# Reading a Helical Interface: A Minibinder Against a HigA-Family Antidote Protein

One arginine stands out on this target. It rises from a helix with leucines on either side, a positive charge in greasy surroundings, so a binder must satisfy the charge and cover the grease at once. The target is a HigA-family addiction module antidote protein from Verrucomicrobiae, the antitoxin half of a toxin–antitoxin pair. The binder is an 85-residue helical minibinder. Structures and outcomes alike were computed, not measured: the effects described here are likely, but remain unverified predictions.

Target sequence: MNLKTNPAAGLIHDELEARGIAASRAAEGMHIPRSRLSDIFGGRKGVSVDTALRIERYLGISASLLMRLQADFDLSKATREKGAELKRTIKPLTV

Starting binder sequence: SEEAEKLLKRRSEDSKRLGRIAKRGIEVLQEIIEEDDDPELREDARELAEDVLEEFDEIAENNPDVEEEKEELHELFREILKKLQ

A model of the two together, with the target as the first chain:
């Protein structure tokens, strides 16, 4: 079964939930707009590097881990959805 | 004891934290193992697995009481790494 949501967003949500911290309070503590976490959890936005660094400072989750979770998820999804078309339409540069 | 209760709570929280990180890592790694044979994506997945292992090590370094669970997770992720070859 394919992943439905960005696992970086999932990990952030899991940590906030485990600690009993409302998303709005976390956004305030990280000095980001409250809508940013809502958009991340709702799948409308990815996690930017700036947001990952703020989350690392606030929650202790490695920013590198967050970004790598997201990158691999995005690549796997994009490869599944677009891979065949890209192989048909873009030829590798020779030598 | 109050000290014993604090230790058990910390151990329980760190054990759950290990589990949450493992869950999200495995979700991505399993998807790549099952759905993708792109060598670059598989190399990126190996790097993710190494980052997950490093996070486990940091948690256990700060709380030796979860060392055995960390070792079990290391064994699990070593098997995942073999599947990414």
């Amino acid at each position: 079964m394919n992943l439905k949501t960005n696992p970086a967003a999932g990990l952030i949500h899991d940590e906030l939930e485990a600690r009993g911290i409302a998303a709005s309070r976390a956004a305030e503590g990280m000095h980001i707009p409250r809508s940013r976490l809502s958009d991340i959890f709702g799948g409308r936005k990815g996690v930017s590097v700036d947001t990952a660094l703020r989350i690392e400072r606030y929650l202790g989750i490695s920013a590198s881990l967050l970004m790598r979770l997201q990158a691999d998820f995005d690549l796997s999804k994009a490869t599944r959805e677009k891979g065949a078309e890209l192989k048909r339409t873009i030829k590798p540069l020779t030598v | 004891s109050e000290e014993a209760e604090k230790l058990l709570k910390r151990r329980s929280e760190d054990s759950k934290r290990l589990g949450r990180i493992a869950k999200r890592g495995i979700e991505v790694l399993q998807e790549i193992i099952e759905e993708d044979d792109d060598p670059e994506l598989r190399e990126d997945a190996r790097e993710l697995a190494e980052d997950v292992l490093e996070e486990f090590d940091e948690i256990a370094e700060n709380n030796p009481d979860v060392e055995e669970e960390k070792e079990e997770l290391h064994e699990l992720f070593r098997e995942i790494l073999k599947k990414l070859q």

The arginine is the target's Arg68, and its neighbors include Leu65 and Leu69. In the starting model, Glu47 and Asp51 on the binder's second helix formed salt bridges with it, while Leu48 lay between them. The binder's first helix ran past a second region, where the target's Pro7, Gly10 and Leu11 adjoin the acidic Asp14. Farther along lay Asp72, Phe73, Ser76 and Arg80. Each change below was made to the best design so far.

## 1. L48M

Leu48 sits in the middle of the binder's second helix. It rested against the target's Arg68, Leu69 and Asp72. The change replaced its branched side chain with the longer, more flexible one of methionine.

The design with L48M was predicted to underperform the best design so far, which therefore kept Leu48. Met48 still covered Arg68 and Leu69 but lost Asp72. A likely reason is that a flexible chain fills this spot less well than compact leucine.

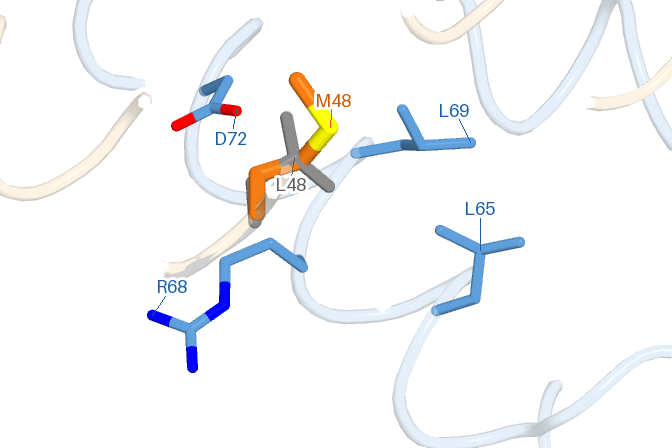
Close-up of L48M, with the old side chain in gray, the new one in orange and the target's Leu65, Arg68, Leu69 and Asp72 in blue. These views use one predicted model apiece and draw its polar contacts as dashes; a bond that most other predictions lack is treated as absent in the text.

## 2. D51S

Asp51, one helical turn beyond Glu47, lay against the target's Arg68 and formed a salt bridge with it. Serine is shorter and carries no charge, so this change gave up that ionic contact.

Given D51S, the model expected binding that was essentially unaltered, and the best design so far stayed as it was. Ser51 made only light contact with Ser64, Leu65 and Arg68. Meanwhile the binder's Glu55 gained a hydrogen bond to the backbone of Ser62, which may have offset part of the loss.

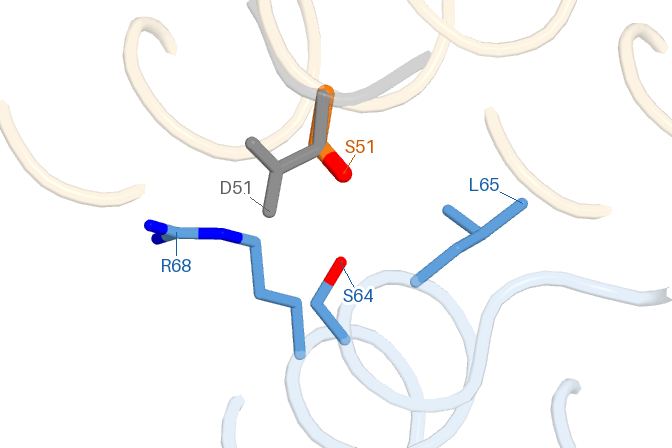
Close-up of D51S, showing the target's Ser64, Leu65 and Arg68.

## 3. V28W

Val28, on the first helix, nestled against the target's Pro7 and Asp72. Tryptophan put a large aromatic ring system where a small branched side chain had been.

Judged against the best design so far, V28W was predicted to confer diminished binding, and Val28 was retained. Trp28 reached Pro7 and Leu69, but the whole binder shifted in the model. Arg20 lost its contact with Asp14, Ile21 lost Leu11, and Arg24 lost Pro7. The likely problem was size: the new ring found partners, but apparently at its neighbors' expense.

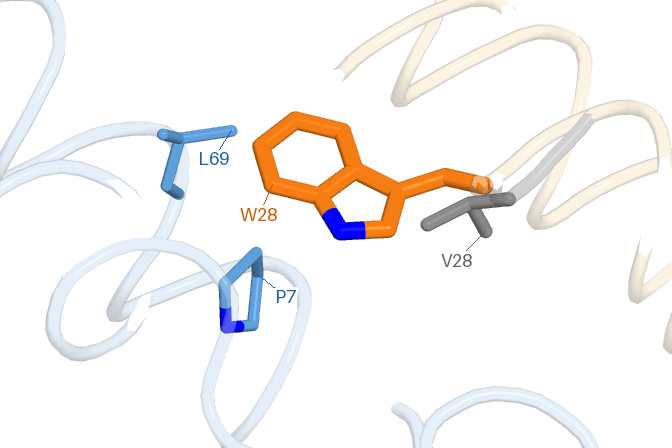
Close-up of V28W, with the old binder laid onto the new pose and the target's Pro7 and Leu69 shown.

## 4. E27I

Glu27 lies beside Val28 on the first helix, and its side chain rested against the target's Leu3, near the start of the chain. Isoleucine exchanged a charged side chain for a hydrophobic one, which might seem a natural partner for a leucine.

With E27I in place, the binder was predicted to grip the target more loosely than the best design so far, so Glu27 stayed. The model did not settle on a trustworthy placement for this variant, so no contacts can be read from it, and the cause remains open.

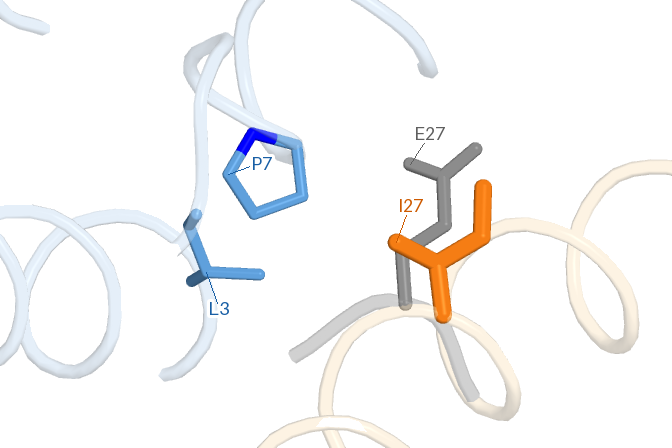
Close-up of E27I, showing the target's Leu3 and Pro7.

## 5. R24Y

Arg24 occupied the Pro7 region. It lay along Pro7, Gly10 and Leu11 and formed a salt bridge with Asp14. Tyrosine gave up the positive charge for an aromatic ring with a polar hydroxyl group.

It would seem that R24Y left predicted affinity for the target higher, and Tyr24 was carried forward in the new best design so far. Tyr24 covered Pro7, Gly10, Leu11 and Asp14, with hydrogen bonds to Asp14 and to the backbone of Gly10. The binder's neighboring Lys23 also formed a salt bridge with Asp14. Tyrosine probably suits this mixed surface because its ring can cover the nonpolar part while its hydroxyl serves the polar part.

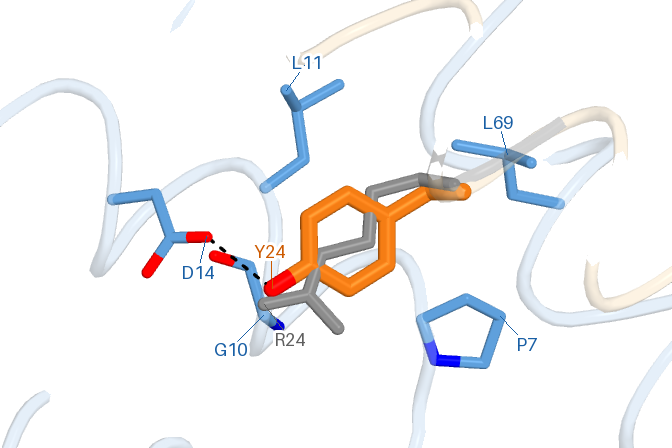
Close-up of R24Y, showing the target's Pro7, Gly10, Leu11, Asp14 and Leu69.

## 6. E27N

Position 27 came up again, now with Tyr24 in the background. Glu27 made only glancing contact with the target's Leu3. Asparagine is shorter and uncharged but still polar.

Due to E27N, the interaction was predicted to be undermined, and the best design so far kept Glu27. Asn27 held no lasting contact with the target. Farther off, Leu41 lost Ser76 and Leu48 lost Asp72. The original contact was so slight that its loss hardly explains the result. What can be said is that neither a hydrophobic nor a shorter polar replacement was favored here.

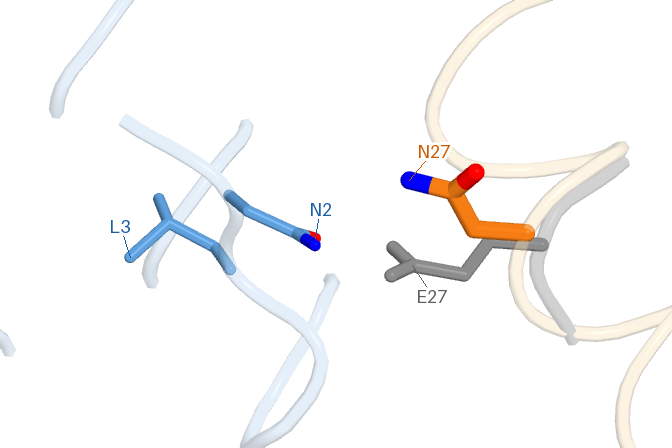
Close-up of E27N, showing the target's Asn2 and Leu3.

## 7. V52F

Val52, on the second helix, just brushed the target's Leu65. Phenylalanine offered a much larger nonpolar surface to the same leucine-rich area.

The design with V52F was predicted to underperform the best design so far, and Val52 remained. Phe52 did settle against Leu65 and Leu69, but the binder shifted. Lys23 lost its salt bridge with Asp14, and Arg20 lost contact with that same residue. Arg20 now sat near the target's Arg19, and Glu27 near Asp14, both pairings of like charge. The added bulk probably cost more in displaced neighbors than it gained in hydrophobic contact.

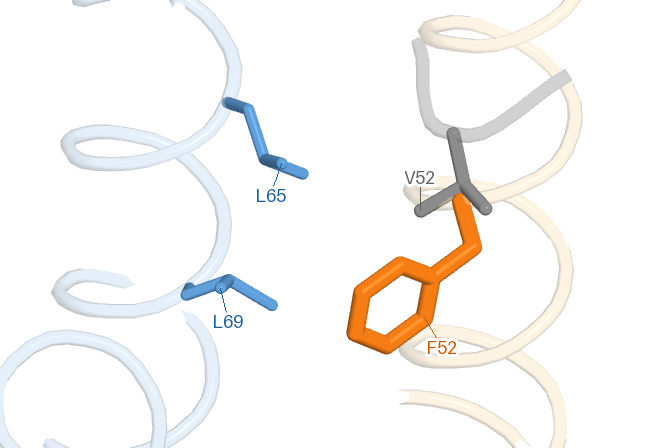
Close-up of V52F, showing the target's Leu65 and Leu69.

## 8. Y24R + E31Y

Two changes were made together. Y24R restored the starting arginine in place of Tyr24, which touched Pro7, Gly10, Leu11 and Asp14 and hydrogen-bonded to Asp14 and the Gly10 backbone. E31Y replaced Glu31, farther along the same helix, which rested on Leu3 and formed a salt bridge with Arg80.

Given Y24R + E31Y, the model expected diminished binding, so the best design so far kept Tyr24 and Glu31. Arg24 recovered its salt bridge with Asp14 but lost Pro7, and Lys23 lost its own salt bridge there. Tyr31 lay against Phe73, Ser76 and Lys77, while Glu35 paired with Arg80. The earlier R24Y result suggests that losing Tyr24 hurt, but this pair cannot show what Tyr31 does alone.

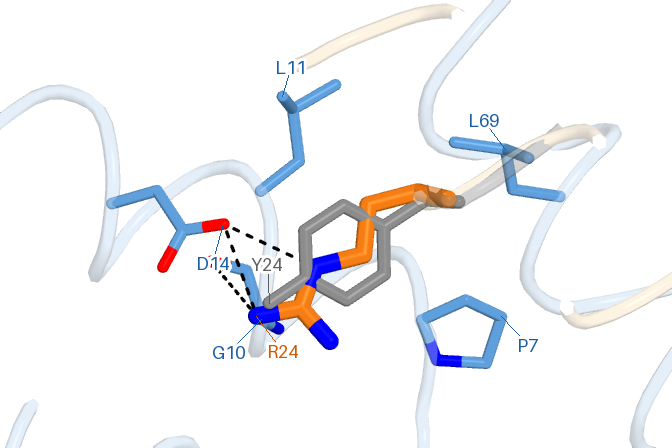
Close-up of Y24R, showing the target's Pro7, Gly10, Leu11, Asp14 and Leu69.

## 9. E31L

Here position 31 was changed alone. Glu31 again began with its contact to Leu3 and its salt bridge with the target's Arg80. Leucine kept a medium-sized side chain but removed the charge.

Judged against the best design so far, E31L was predicted to confer improved binding, and Leu31 was carried forward. It settled against Phe73 and Ser76, and the binder's Glu35 moved into contact with Arg80. A nonpolar side chain beside Phe73 is probably worth more here than the salt bridge it replaced.

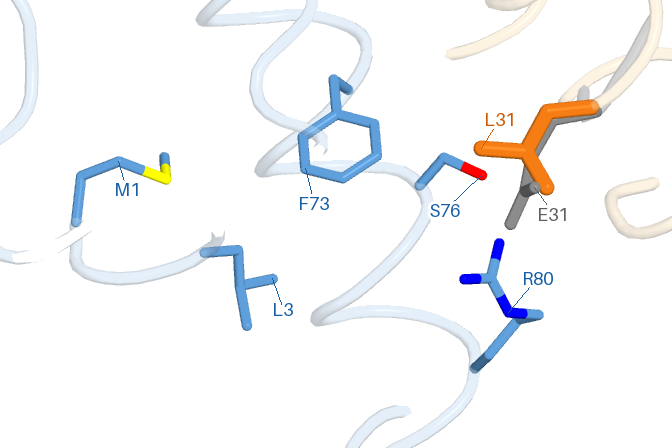
Close-up of E31L, showing the target's Met1, Leu3, Phe73, Ser76 and Arg80.

## 10. E35Q

Glu35, near the end of the first helix, lay against the target's Arg80. Glutamine has nearly the same shape but no negative charge.

With E35Q made, the binder was predicted to grip the target about as tightly as the best design so far, which was left unchanged. Gln35 kept only a loose contact with Arg80, while Glu27 regained Leu3. The charge at position 35 therefore seems to contribute little.

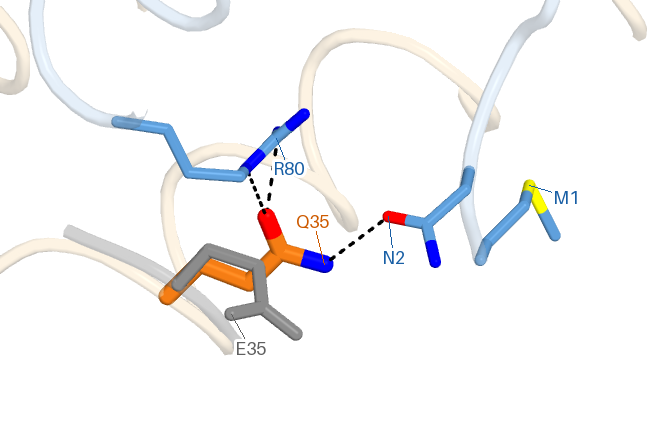
Close-up of E35Q, showing the target's Met1, Asn2 and Arg80.

## 11. E47A + E55A

Two glutamates on the second helix were trimmed together. Glu47 formed a salt bridge with the target's Arg68, and Glu55 rested against Leu65. Alanine removed both the charge and most of the side chain at each position.

It would seem that E47A + E55A left predicted affinity where it was, and the best design so far kept both glutamates. Ala47 and Ala55 made only faint contact with Arg68 and Leu65, and Arg17 lost its hydrogen bond to the backbone of Gly60. Asp51, also able to pair with Arg68, may have made Glu47 less necessary.

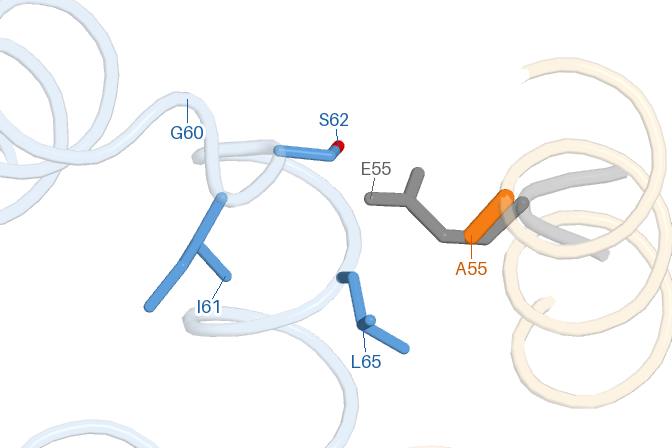
Close-up of E55A, showing the target's Gly60, Ile61, Ser62 and Leu65.

## 12. I21N + V52I

Ile21 and Val52, one on each helix, both lightly touched the target's Leu65, and Ile21 also grazed Leu11. I21N introduced a polar side chain, while V52I added a little nonpolar bulk.

Due to I21N + V52I, the interaction was predicted to be undermined, and the best design so far kept Ile21 and Val52. Asn21 and Ile52 both lay against Leu65, and Arg20 gained Leu11, but Tyr24 lost Leu69. Polar asparagine is probably a poor match for leucines, though the two changes were not tested separately.

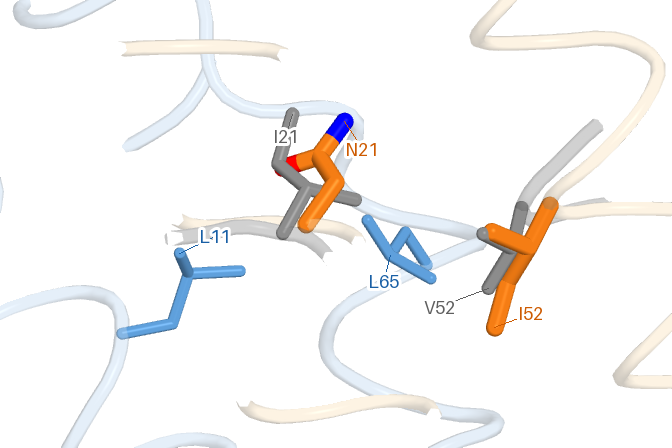
Close-up of I21N + V52I, showing the target's Leu11 and Leu65.

## 13. I32M

Ile32, on the first helix beside Leu31, rested against the target's Asp72. Methionine kept the side chain nonpolar but made it unbranched and more flexible.

The design with I32M was predicted to match the best design so far, which kept Ile32. Met32 held the same contact with Asp72, although Tyr24 lost Leu69, Glu35 lost Arg80 and Leu41 lost Leu75. The similar nonpolar character of the two side chains probably accounts for the even result.

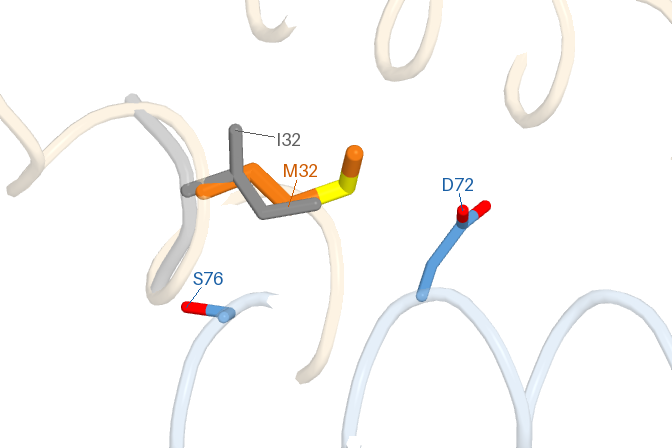
Close-up of I32M, showing the target's Asp72 and Ser76.

## 14. A45R

Ala45, on the second helix, only grazed the target's Asp72. Arginine brought a long, positively charged side chain close to that acid, a pairing that looks attractive on paper.

Given A45R, the model expected greatly diminished binding, and the best design so far kept Ala45. Arg45 touched Asp72 and Ser76 only lightly and formed no salt bridge, while Glu35 gained a hydrogen bond to Ser76. The large side chain may simply be too big for this place, but the contacts do not explain so heavy a loss.

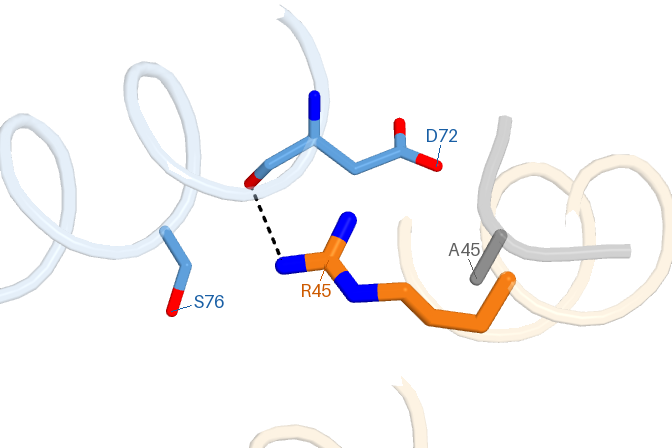
Close-up of A45R, showing the target's Asp72 and Ser76.

## 15. L31M

Leu31 lay against the target's Phe73 and Ser76. Methionine tested whether another nonpolar side chain could do the same work.

Judged against the best design so far, L31M was predicted to confer no real change in binding, and Leu31 was kept. Met31 touched the same two residues. This suggests that nonpolar character matters more here than the exact shape of the side chain.

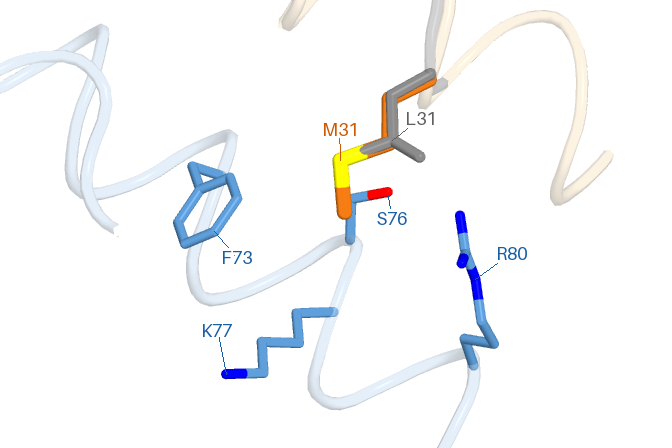
Close-up of L31M, showing the target's Phe73, Ser76, Lys77 and Arg80.

## 16. D38N + E58K

These two changes lay at the edges of the interface. Asp38 is in the loop between the binder's first two helices, and Glu58 is near the end of the second. Neither held a lasting contact with the target. D38N removed a negative charge, and E58K reversed one.

With D38N + E58K made, the binder was predicted to grip the target more tightly than the best design so far, and both changes were carried forward. Asn38 came lightly against Thr79, and Lys58 against Ser62. Such faint contacts do not account for the gain. Reducing the binder's negative charge may have helped, but the pair does not show which change mattered.

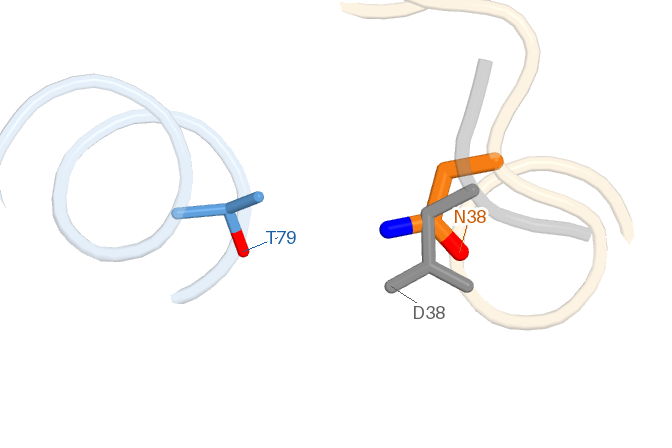
Close-up of D38N, showing the target's Thr79.

## 17. E55Y

Glu55 rested against the target's Leu65 and hydrogen-bonded to the backbone of Ser62. Tyrosine offered an aromatic ring while keeping a polar group.

It would seem that E55Y left predicted affinity lower, and the best design so far kept Glu55. Tyr55 lay against Ser62 and Leu65 and hydrogen-bonded to the backbone of Gly60. However, Asp51 lost a hydrogen bond to Ser64, and Tyr24 lost Leu69. The bulkier ring probably disturbed neighbors that glutamate had left in place.

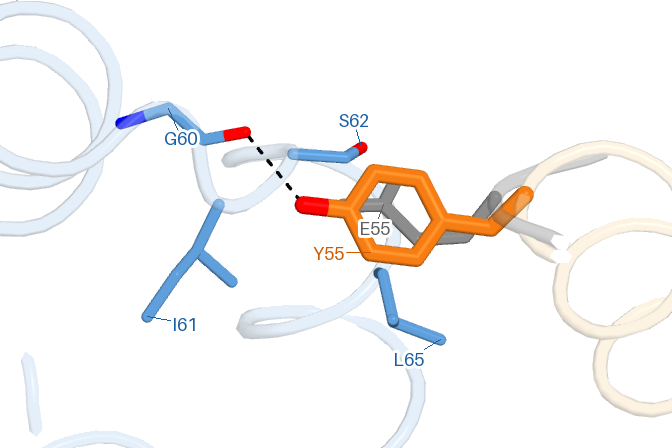
Close-up of E55Y, showing the target's Gly60, Ile61, Ser62 and Leu65.

## The final design

The best design overall combined R24Y, E31L, D38N and E58K. It was predicted to bind far better than the starting binder.

Final binder sequence: SEEAEKLLKRRSEDSKRLGRIAKYGIEVLQLIIEEDDNPELREDARELAEDVLEEFDKIAENNPDVEEEKEELHELFREILKKLQ

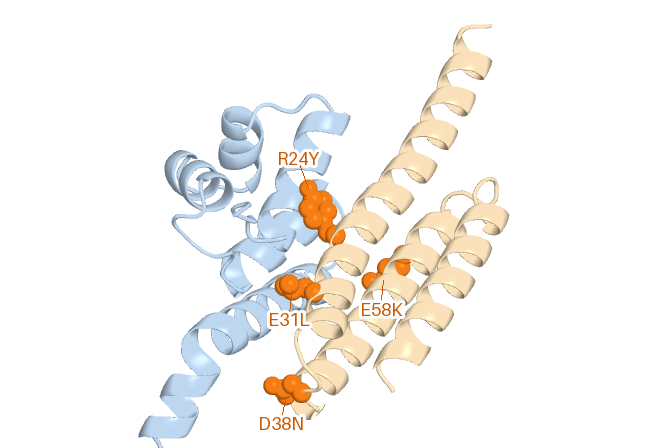
The whole final complex, with the target in pale blue, the binder in pale orange and the side chains that differ from the start as orange spheres.

## What this target wants from a binder

On the binder's first helix, the predictions favor tyrosine at position 24, where it meets Pro7, Gly10, Leu11 and Asp14 of the target. They favor a nonpolar side chain at 31, beside Phe73 and Ser76: leucine and methionine fared alike, and leucine surpassed glutamate. Position 32 accepts isoleucine or methionine against Asp72. Valine is preferred to tryptophan at 28, and glutamate to isoleucine or asparagine at 27, for reasons the contacts leave unclear.

On the second helix, leucine at 48 is favored over methionine against Arg68 and Leu69. The acids around Arg68 seem individually forgiving: serine was tolerated at 51, and alanine at 47 and 55 together. Yet tyrosine at 55 was disfavored, so room to trim is not room to enlarge.

The main thing to avoid is bulk that displaces good neighbors, as with phenylalanine at 52. Arginine at 45 was the costliest change, a reminder that a nearby opposite charge does not guarantee a salt bridge. Asparagine at 21 is doubtful, though it was tried only alongside a change at 52. Finally, less negative charge at 38 and 58 was favored as a pair, with each one's share unknown.